Q: The target is a PUL domain-containing protein from fabids.

Target sequence: MQDYAVLLIEKKDQEDQSQVLSAALVIVEEEILEVDSEFHVLVAIGSLMLDGLVRKIALDLDVEDIAKAAKASKDAKIAEVGVDIELLTKQS

Starting nanobody: QVQLVETGGGLVQPGGSLRLSCTASGFTSDYDLLTWYRQAPGKQRELVAVIYYNSDPANYTDSVRGRFTISRDNTKNMVYLQMNSLKPEDTAVYYCNVRGHVSWGQGTQVTVSS

Here is the predicted structure of the unmutated complex.
């Protein structure tokens, strides 16, 4: 699953990044993940959201709900990434 | 707990360069993601750059892409932010953080002014 998160980050084109973002959101919402896998998918989501247009797409896909769930995690790494994703939702 | 020390800030003219350093005292094997943030007065802290897992791939927010470069030196346990073509809008306190260890350093002030 770490290889999966790395593959997600390696896509550089904006259209590819938006497709990768959508897939990552589905994965984190729909699948039961081990903590380390969940962490790395959330990190990929946050990294993709550094691009302002990808971030707007993430907002349209309700990434705020994913951030809220991550912030409530008892795993400290996941909660910290949830805070980062929340900060990104508020960046211009 | 991990202590993060940011250095390298200063006053610079527009178009100038600075290199920020992040040293993580007490950190060891969990060093797989590092993020640079910045916060201007009266504004919310924002993410600026990330380096995931190793030195590749890195990613950047739109406003700094092409001007800033994040890098790691694992032999020194250091992460750097090379900032070129600085603009007044880059004025902020800059922070680094390493995931899994939720201690903020004091940050380092960058001021870009004529």
């Amino acid at each position: 699953m770490q290889d999966y998160a790395v593959l997600l980050i390696e896509k550089k084109d904006q259209e590819d990044q938006s497709q990768v973002l959508s897939a990552a959101l589905v994965i984190v919402e729909e699948e039961i993940l081990e903590v380390d896998s969940e962490f790395h998918v959330l990190v990929a989501i946050g990294s993709l959201m550094l691009d302002g247009l990808v971030r707007k797409i993430a907002l349209d896909l309700d990434v705020e709900d994913i951030a809220k769930a991550a912030k409530a995690s008892k795993d400290a790494k996941i909660a910290e990434v949830g805070v980062d994703i929340e900060l990104l939702t508020k960046q211009s | 707990q991990v202590q993060l020390v940011e250095t390298g800030g200063g006053l610079v003219q527009p178009g100038g360069s600075l290199r920020l350093s992040c040293t993580a005292s007490g950190f060891t094997s969990d060093y797989d993601l590092l993020t640079w943030y910045r916060q201007a007065p009266g504004k919310q802290r924002e993410l600026v750059a990330v380096i995931y897992y190793n030195s590749d791939p890195a990613n950047y927010t739109d406003s700094v892409r092409g001007r800033f470069t994040i890098s790691r030196d694992n032999t020194k346990n250091m992460v750097y932010l090379q900032m070129n073509s600085l603009k007044p809008e880059d004025t902020a306190v800059y922070y680094c953080n390493v995931r899994g260890h939720v201690s903020w350093g004091q940050g380092t002030q960058v001021t870009v002014s004529s």

A: All structures and outcomes here are computed rather than measured, with each mutation judged by how a prediction model rates the interface.

Q: Numbering sequentially along each chain, the first step is L33I with G100L. The binder's Leu33 in CDR1 rests on target Val43, and its Gly100 in CDR3 makes a backbone hydrogen bond to target Glu80. What happens?

A: Predicted affinity decreases sharply. Ile33 touches target Phe39 and Val43, while Leu100 meets target Lys77 and loses the hydrogen bond. That loss may matter, but either mutation could be responsible.

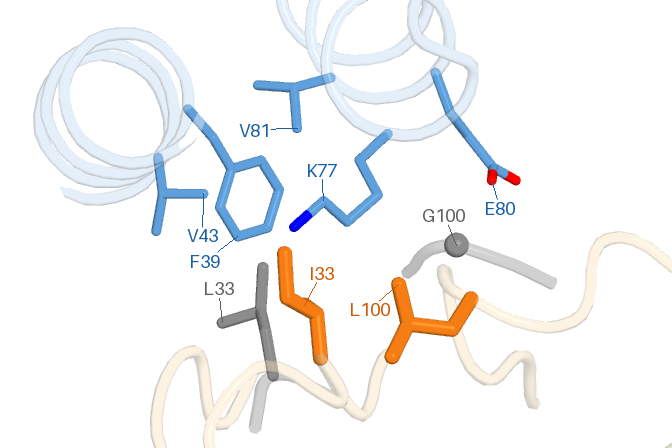
L33I and G100L near target Phe39, Val43, Lys77 and Glu80, with old side chains gray, new ones orange and target residues blue. Each close-up shows one of several predicted models, with close polar atoms joined by dashes; a bond that most other predictions lack is treated as absent in the text.

Q: What about V50I, Y52I and Y53N in CDR2, plus G100N? Val50 touches target Leu50, Tyr52 touches target Val6, Tyr53 has no stable partner, and Gly100 bonds to target Glu80.

A: The set is expected to hurt. Ile50 adds target Ser47, Ile52 shifts to target Ala5 and Ile9, and Asn53 only grazes the surface. Asn100 loses the backbone bond, which the new contacts may not repay.

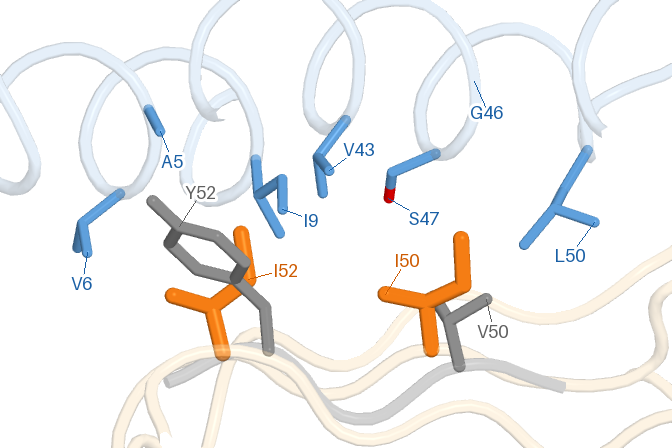
Y52I and V50I beside target Ala5, Ile9, Ser47 and Leu50.

Q: And Y52R alone, replacing the ring against target Val6?

A: It is inferior by the score. Arg52 merely brushes that valine, and a flexible, charged chain probably covers it less well.

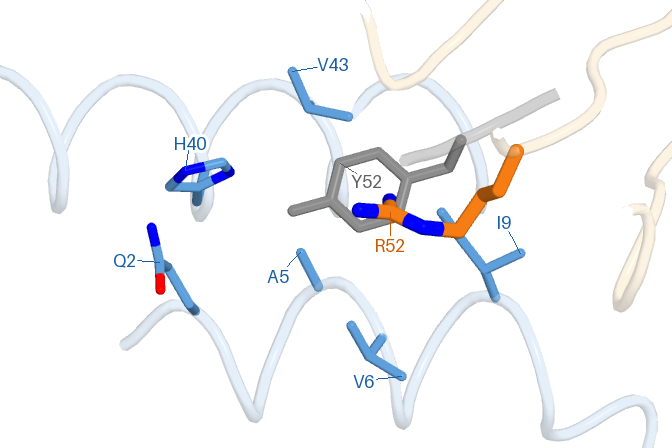
Y52R with target Val6, Ile9, His40 and Val43.

Q: How does G100Q fare, given the glycine's bond to target Glu80?

A: It is predicted to be harmless but no gain, so the start remains the working design. Gln100 hardly reaches the glutamate, though binder His101 now meets target Ala76, perhaps compensating.

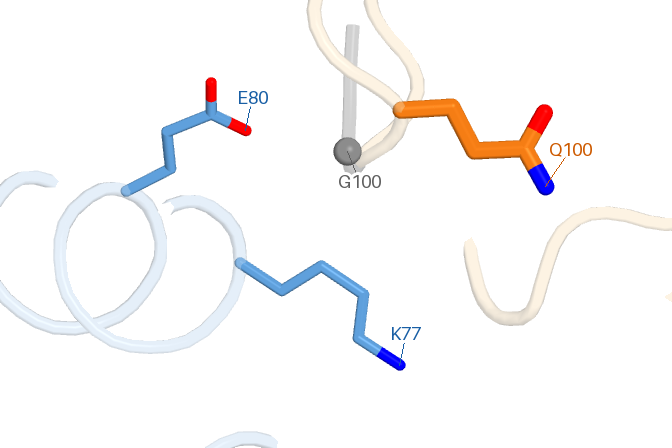
G100Q near target Lys77 and Glu80.

Q: V102S changes a CDR3 valine that skims target Glu80. What follows?

A: Predicted affinity increases, and V102S enters the working design. Ser102 has no lasting contact, but binder Tyr31 gains target His40, and binder Arg99 leaves target Phe39 to lie against Glu80 and Asp84. The benefit seems indirect, possibly from the loops resettling.

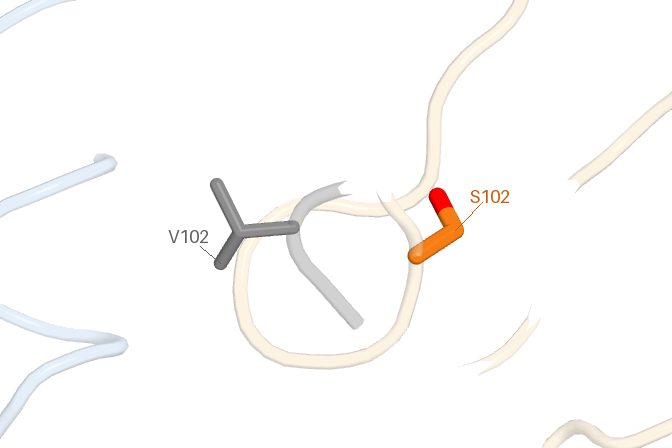
V102S, with the old binder laid onto the new pose.

Q: Next come L33A, Y52S, R99K and G100R. Leu33 touches target Val43, Tyr52 now touches target Ile9, Arg99 forms a salt bridge with target Asp84, and Gly100 bonds to target Glu80.

A: Together they are predicted to be harmful. Ala33 keeps its contact and Lys99 keeps the bridge, but Ser52 disengages and Arg100 lacks the backbone bond. Those losses may explain the decline.

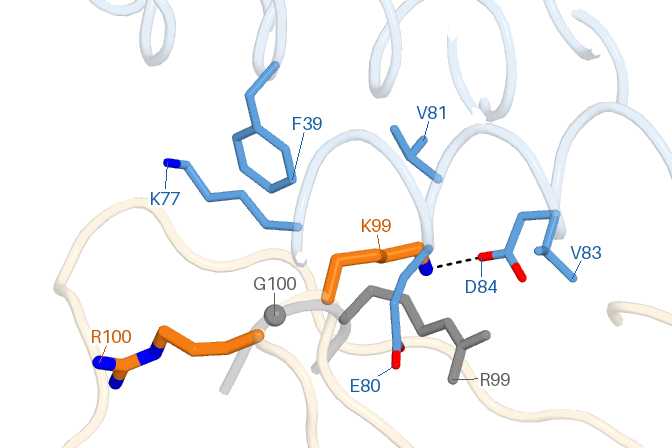
R99K and G100R among target Phe39, Lys77, Glu80 and Asp84.

Q: What of Y31H, L33I, N59S and G100R? On the target, the old residues contact His40, Val43, the Ser47 backbone and Glu80, respectively.

A: This step is far inferior by the score. Ile33 adds target Phe39, but His31 loses its partner, and neither Ser59 nor Arg100 retains its predecessor's hydrogen bond. Giving up several anchors at once is the likely cost.

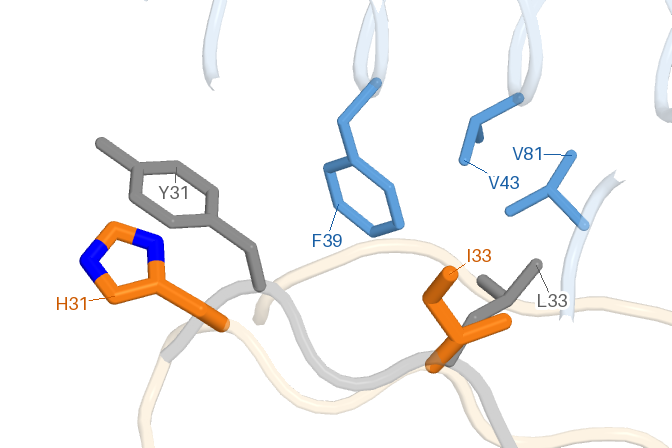
Y31H and L33I near target Phe39, Val43 and Val81, with the old binder laid onto the new pose.

Q: Y31P and Y52R replace the rings lying on target His40 and Ile9. What is the result?

A: Predicted affinity decreases. Pro31 holds nothing steadily, and Arg52 only skims target His40 and Val43, so the aromatic packing apparently goes unreplaced.

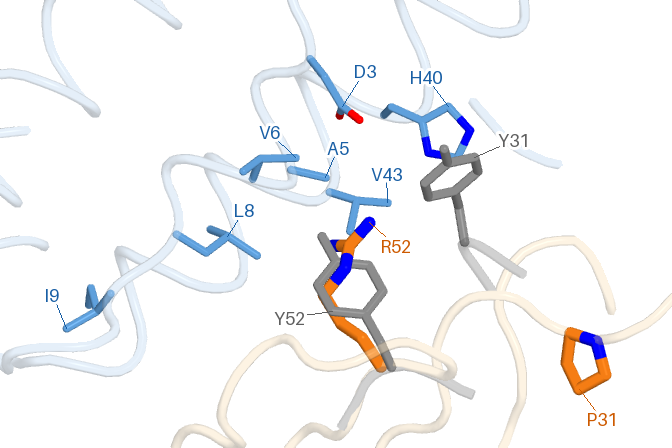
Y52R and Y31P with target Val6, Ile9, His40 and Val43.

Q: How about D32Y with R99M? Asp32 in CDR1 has no stable contact, while Arg99 lies against target Glu80 and pairs with target Asp84.

A: The pair is predicted to be helpful and joins the working design. Tyr32 hydrogen-bonds to target His40 and packs against it and Val43. Met99 gives up the salt bridge but lies on target Val43, Val81 and Asp84. Covering these nonpolar helix residues plausibly outweighs losing the bridge and binder Gly100's bond, though neither mutation can be credited alone.

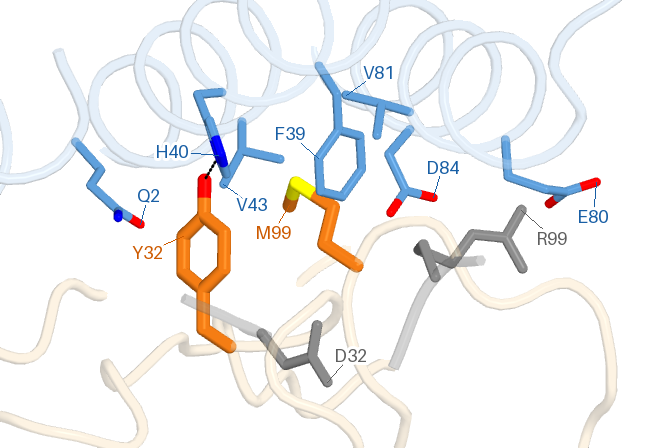
R99M and D32Y beside target His40, Val43, Val81 and Asp84.

Q: Then Y52E and S102D? Tyr52 currently touches target Val6 and hydrogen-bonds to target Ser47, and Ser102 rests on target Glu80.

A: Predicted affinity is essentially unchanged, and neither is kept. Asp102 preserves its contact, while Glu52 loses the bond and just grazes the valine. The contacts don't explain why this is tolerated.

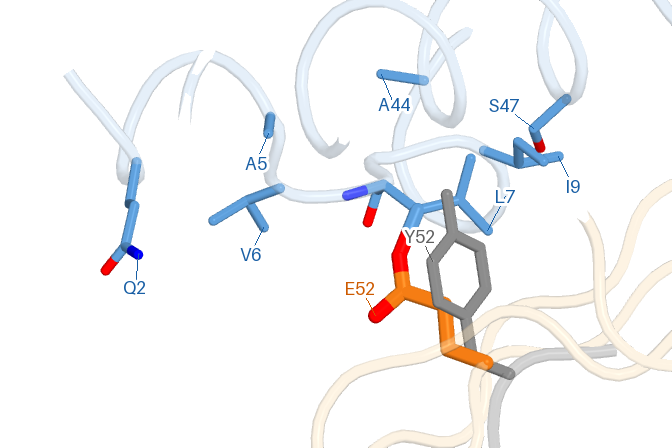
Y52E near target Val6, Ala44 and Ser47.

Q: Consider L33R, Y52V, S55N and S102A. Leu33 touches target Val43 and Ser47, Tyr52 contacts target Val6 and Ser47, Ser55 in CDR2 brushes target Val6, and Ser102 meets target Glu80.

A: These are expected to hurt. Arg33 gains a salt bridge to target Asp84, but Asn55 and Ala102 have no steady partners. Arg33 and Val52 both touch target Val43, which binder Met99 loses, so the bridge may come at the expense of nonpolar packing.

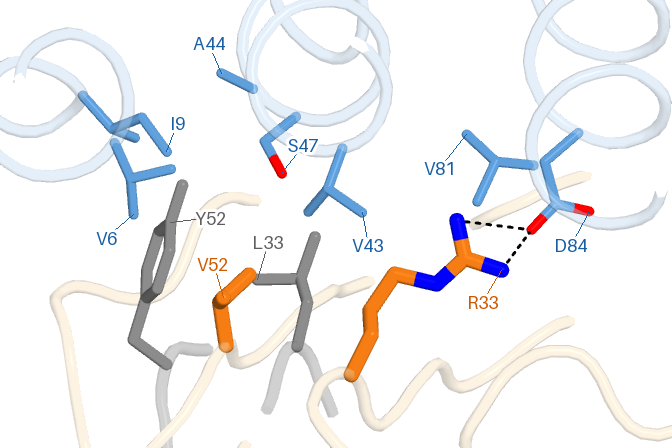
Y52V and L33R with target Val43, Ser47 and Asp84.

Q: What does G100W do? The glycine now lightly contacts target Phe39, Ala76, Lys77, Glu80 and Val81.

A: Predicted affinity decreases steeply. Trp100 only grazes target Glu80, and packing is lost between binder Tyr32 and target His40, and between binder Ser102 and target Glu80. The rigid indole probably cannot fit where glycine sits.

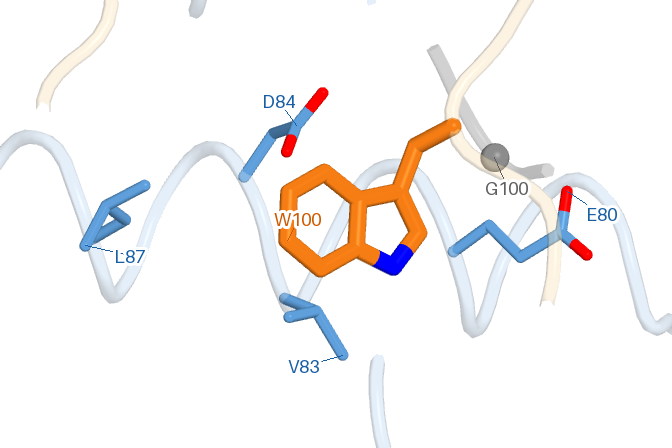
G100W near target Glu80, Val83 and Asp84, with the old binder laid onto the new pose.

Q: And N59Y, where the CDR2 asparagine hydrogen-bonds to the backbone of target Ser47?

A: It is predicted to be very harmful. The variant cannot be placed reliably, so its contacts are unknown. A large ring may be unable to reproduce asparagine's short polar link.

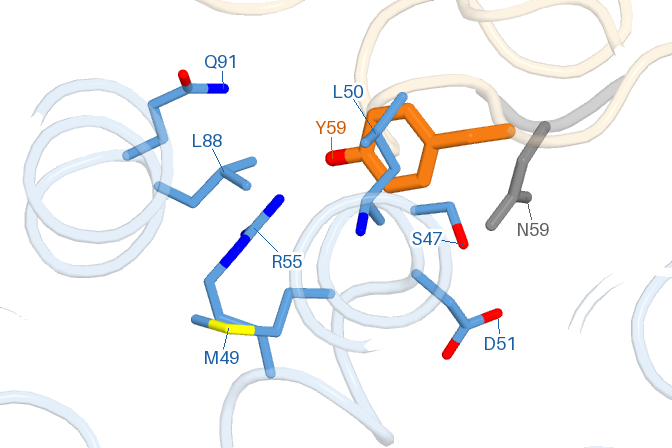
N59Y near target Ser47, Leu50 and Asp51, with the variant laid onto the earlier design's pose.

Q: What about T28I, Y52W, P57V and H101N? Thr28 in CDR1 has no stable partner, Tyr52 contacts target Val6 and Ser47, Pro57 in CDR2 lies on target Val6, Ile9 and Glu10, and His101 brushes target Glu80.

A: The combination is superior by the score and becomes the working design. Trp52 spreads across target His40, Val43, Ala44 and Ser47. Ile28 and Val57 hold nothing steadily, and Asn101 stays marginal. Binder Tyr32 adds target Phe39 and a hydrogen bond to target Asp36, while binder Asp30's backbone bonds to target Lys77. Fuller coverage of the helix around Val43 may outweigh releasing the target's N-terminal stretch, but no mutation's share is isolated.

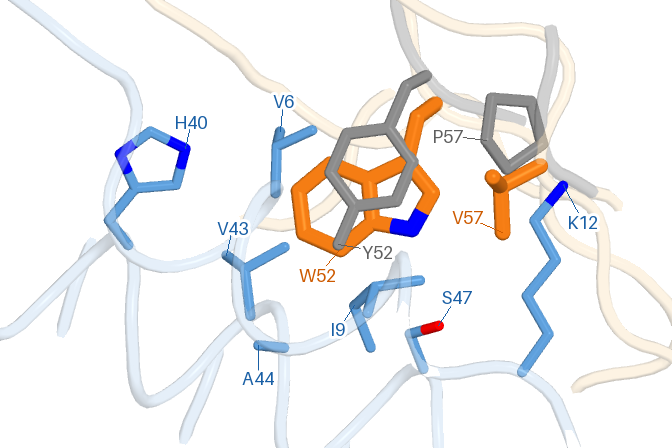
Y52W and P57V with target Val6, Ile9, His40, Val43, Ala44 and Ser47.

Q: N101S and S102P alter residues that respectively skim and rest on target Glu80. Does that matter?

A: The step is predicted to be neutral and is not carried forward. Ser101 and Pro102 contact the glutamate much as before, suggesting that this edge accepts varied side chains.

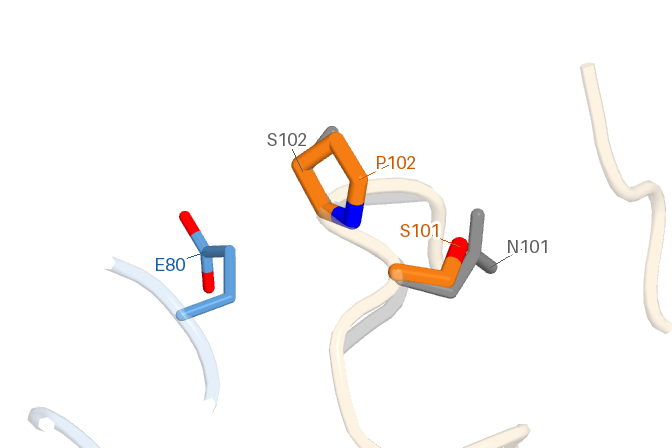
S102P and N101S beside target Glu80.

Q: And D30S, Y31F, Y32H and M99L? Asp30 and Tyr31 contact target Lys77, Tyr32 hydrogen-bonds to target Asp36 and His40, and Met99 covers target Val43, Val81 and Asp84.

A: They are expected to hurt badly. Ser30 and Phe31 let go of the lysine, His32 keeps only target Phe39, and Leu99 misses target Val81. Histidine and leucine may lack the necessary reach, though the blame cannot be divided.

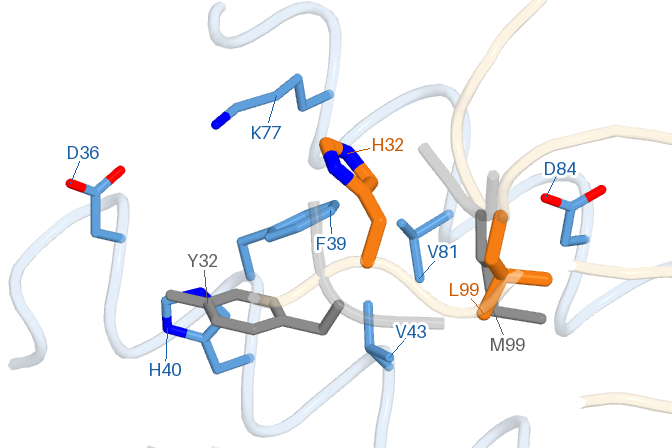
M99L and Y32H among target Asp36, Phe39, His40, Val43 and Val81.

Q: Which design comes out best?

A: The one carrying T28I, D32Y, Y52W, P57V, R99M, H101N and V102S. It is far superior to the start by the score, with a confidently predicted interface.

Its sequence is: QVQLVETGGGLVQPGGSLRLSCTASGFISDYYLLTWYRQAPGKQRELVAVIWYNSDVANYTDSVRGRFTISRDNTKNMVYLQMNSLKPEDTAVYYCNVMGNSSWGQGTQVTVSS

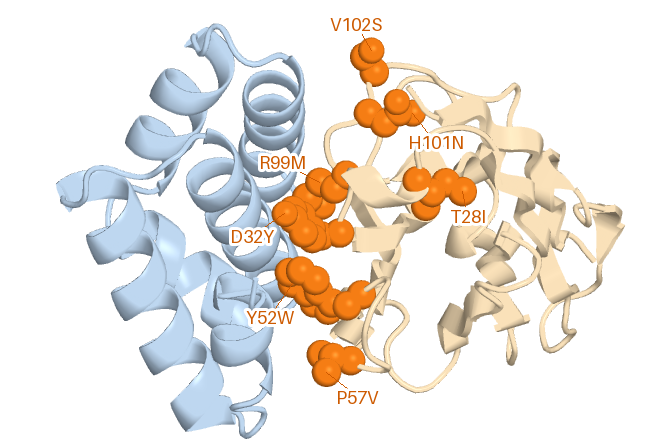
The whole final complex, with the target pale blue, the binder pale orange and side chains that differ from the start as orange spheres.

Q: What does this target want from a binder?

A: The predictions favor aromatic and nonpolar cover over the target's helical surface around His40, Val43 and Val81. On the binder, that means a hydrogen-bonding ring at Tyr32, a broad ring at Trp52, a flexible nonpolar chain at Met99 and leucine at 33, though this evidence comes from combined mutations.

They also favor keeping binder Asn59 for its bond to the target's Ser47 backbone. The unvaried framework contributes too: Tyr37 bonds to target Asp84, Leu47 lies against target Leu50, Leu87 and Leu88, and Arg65 pairs with target Asp51.

Binder position 102 does better with serine than valine, and 100 accepts glycine or glutamine. The predictions argue most directly against Trp100, Tyr59 and Arg52 in the binder, and a salt bridge to target Asp84 does not appear worth sacrificing the neighboring packing.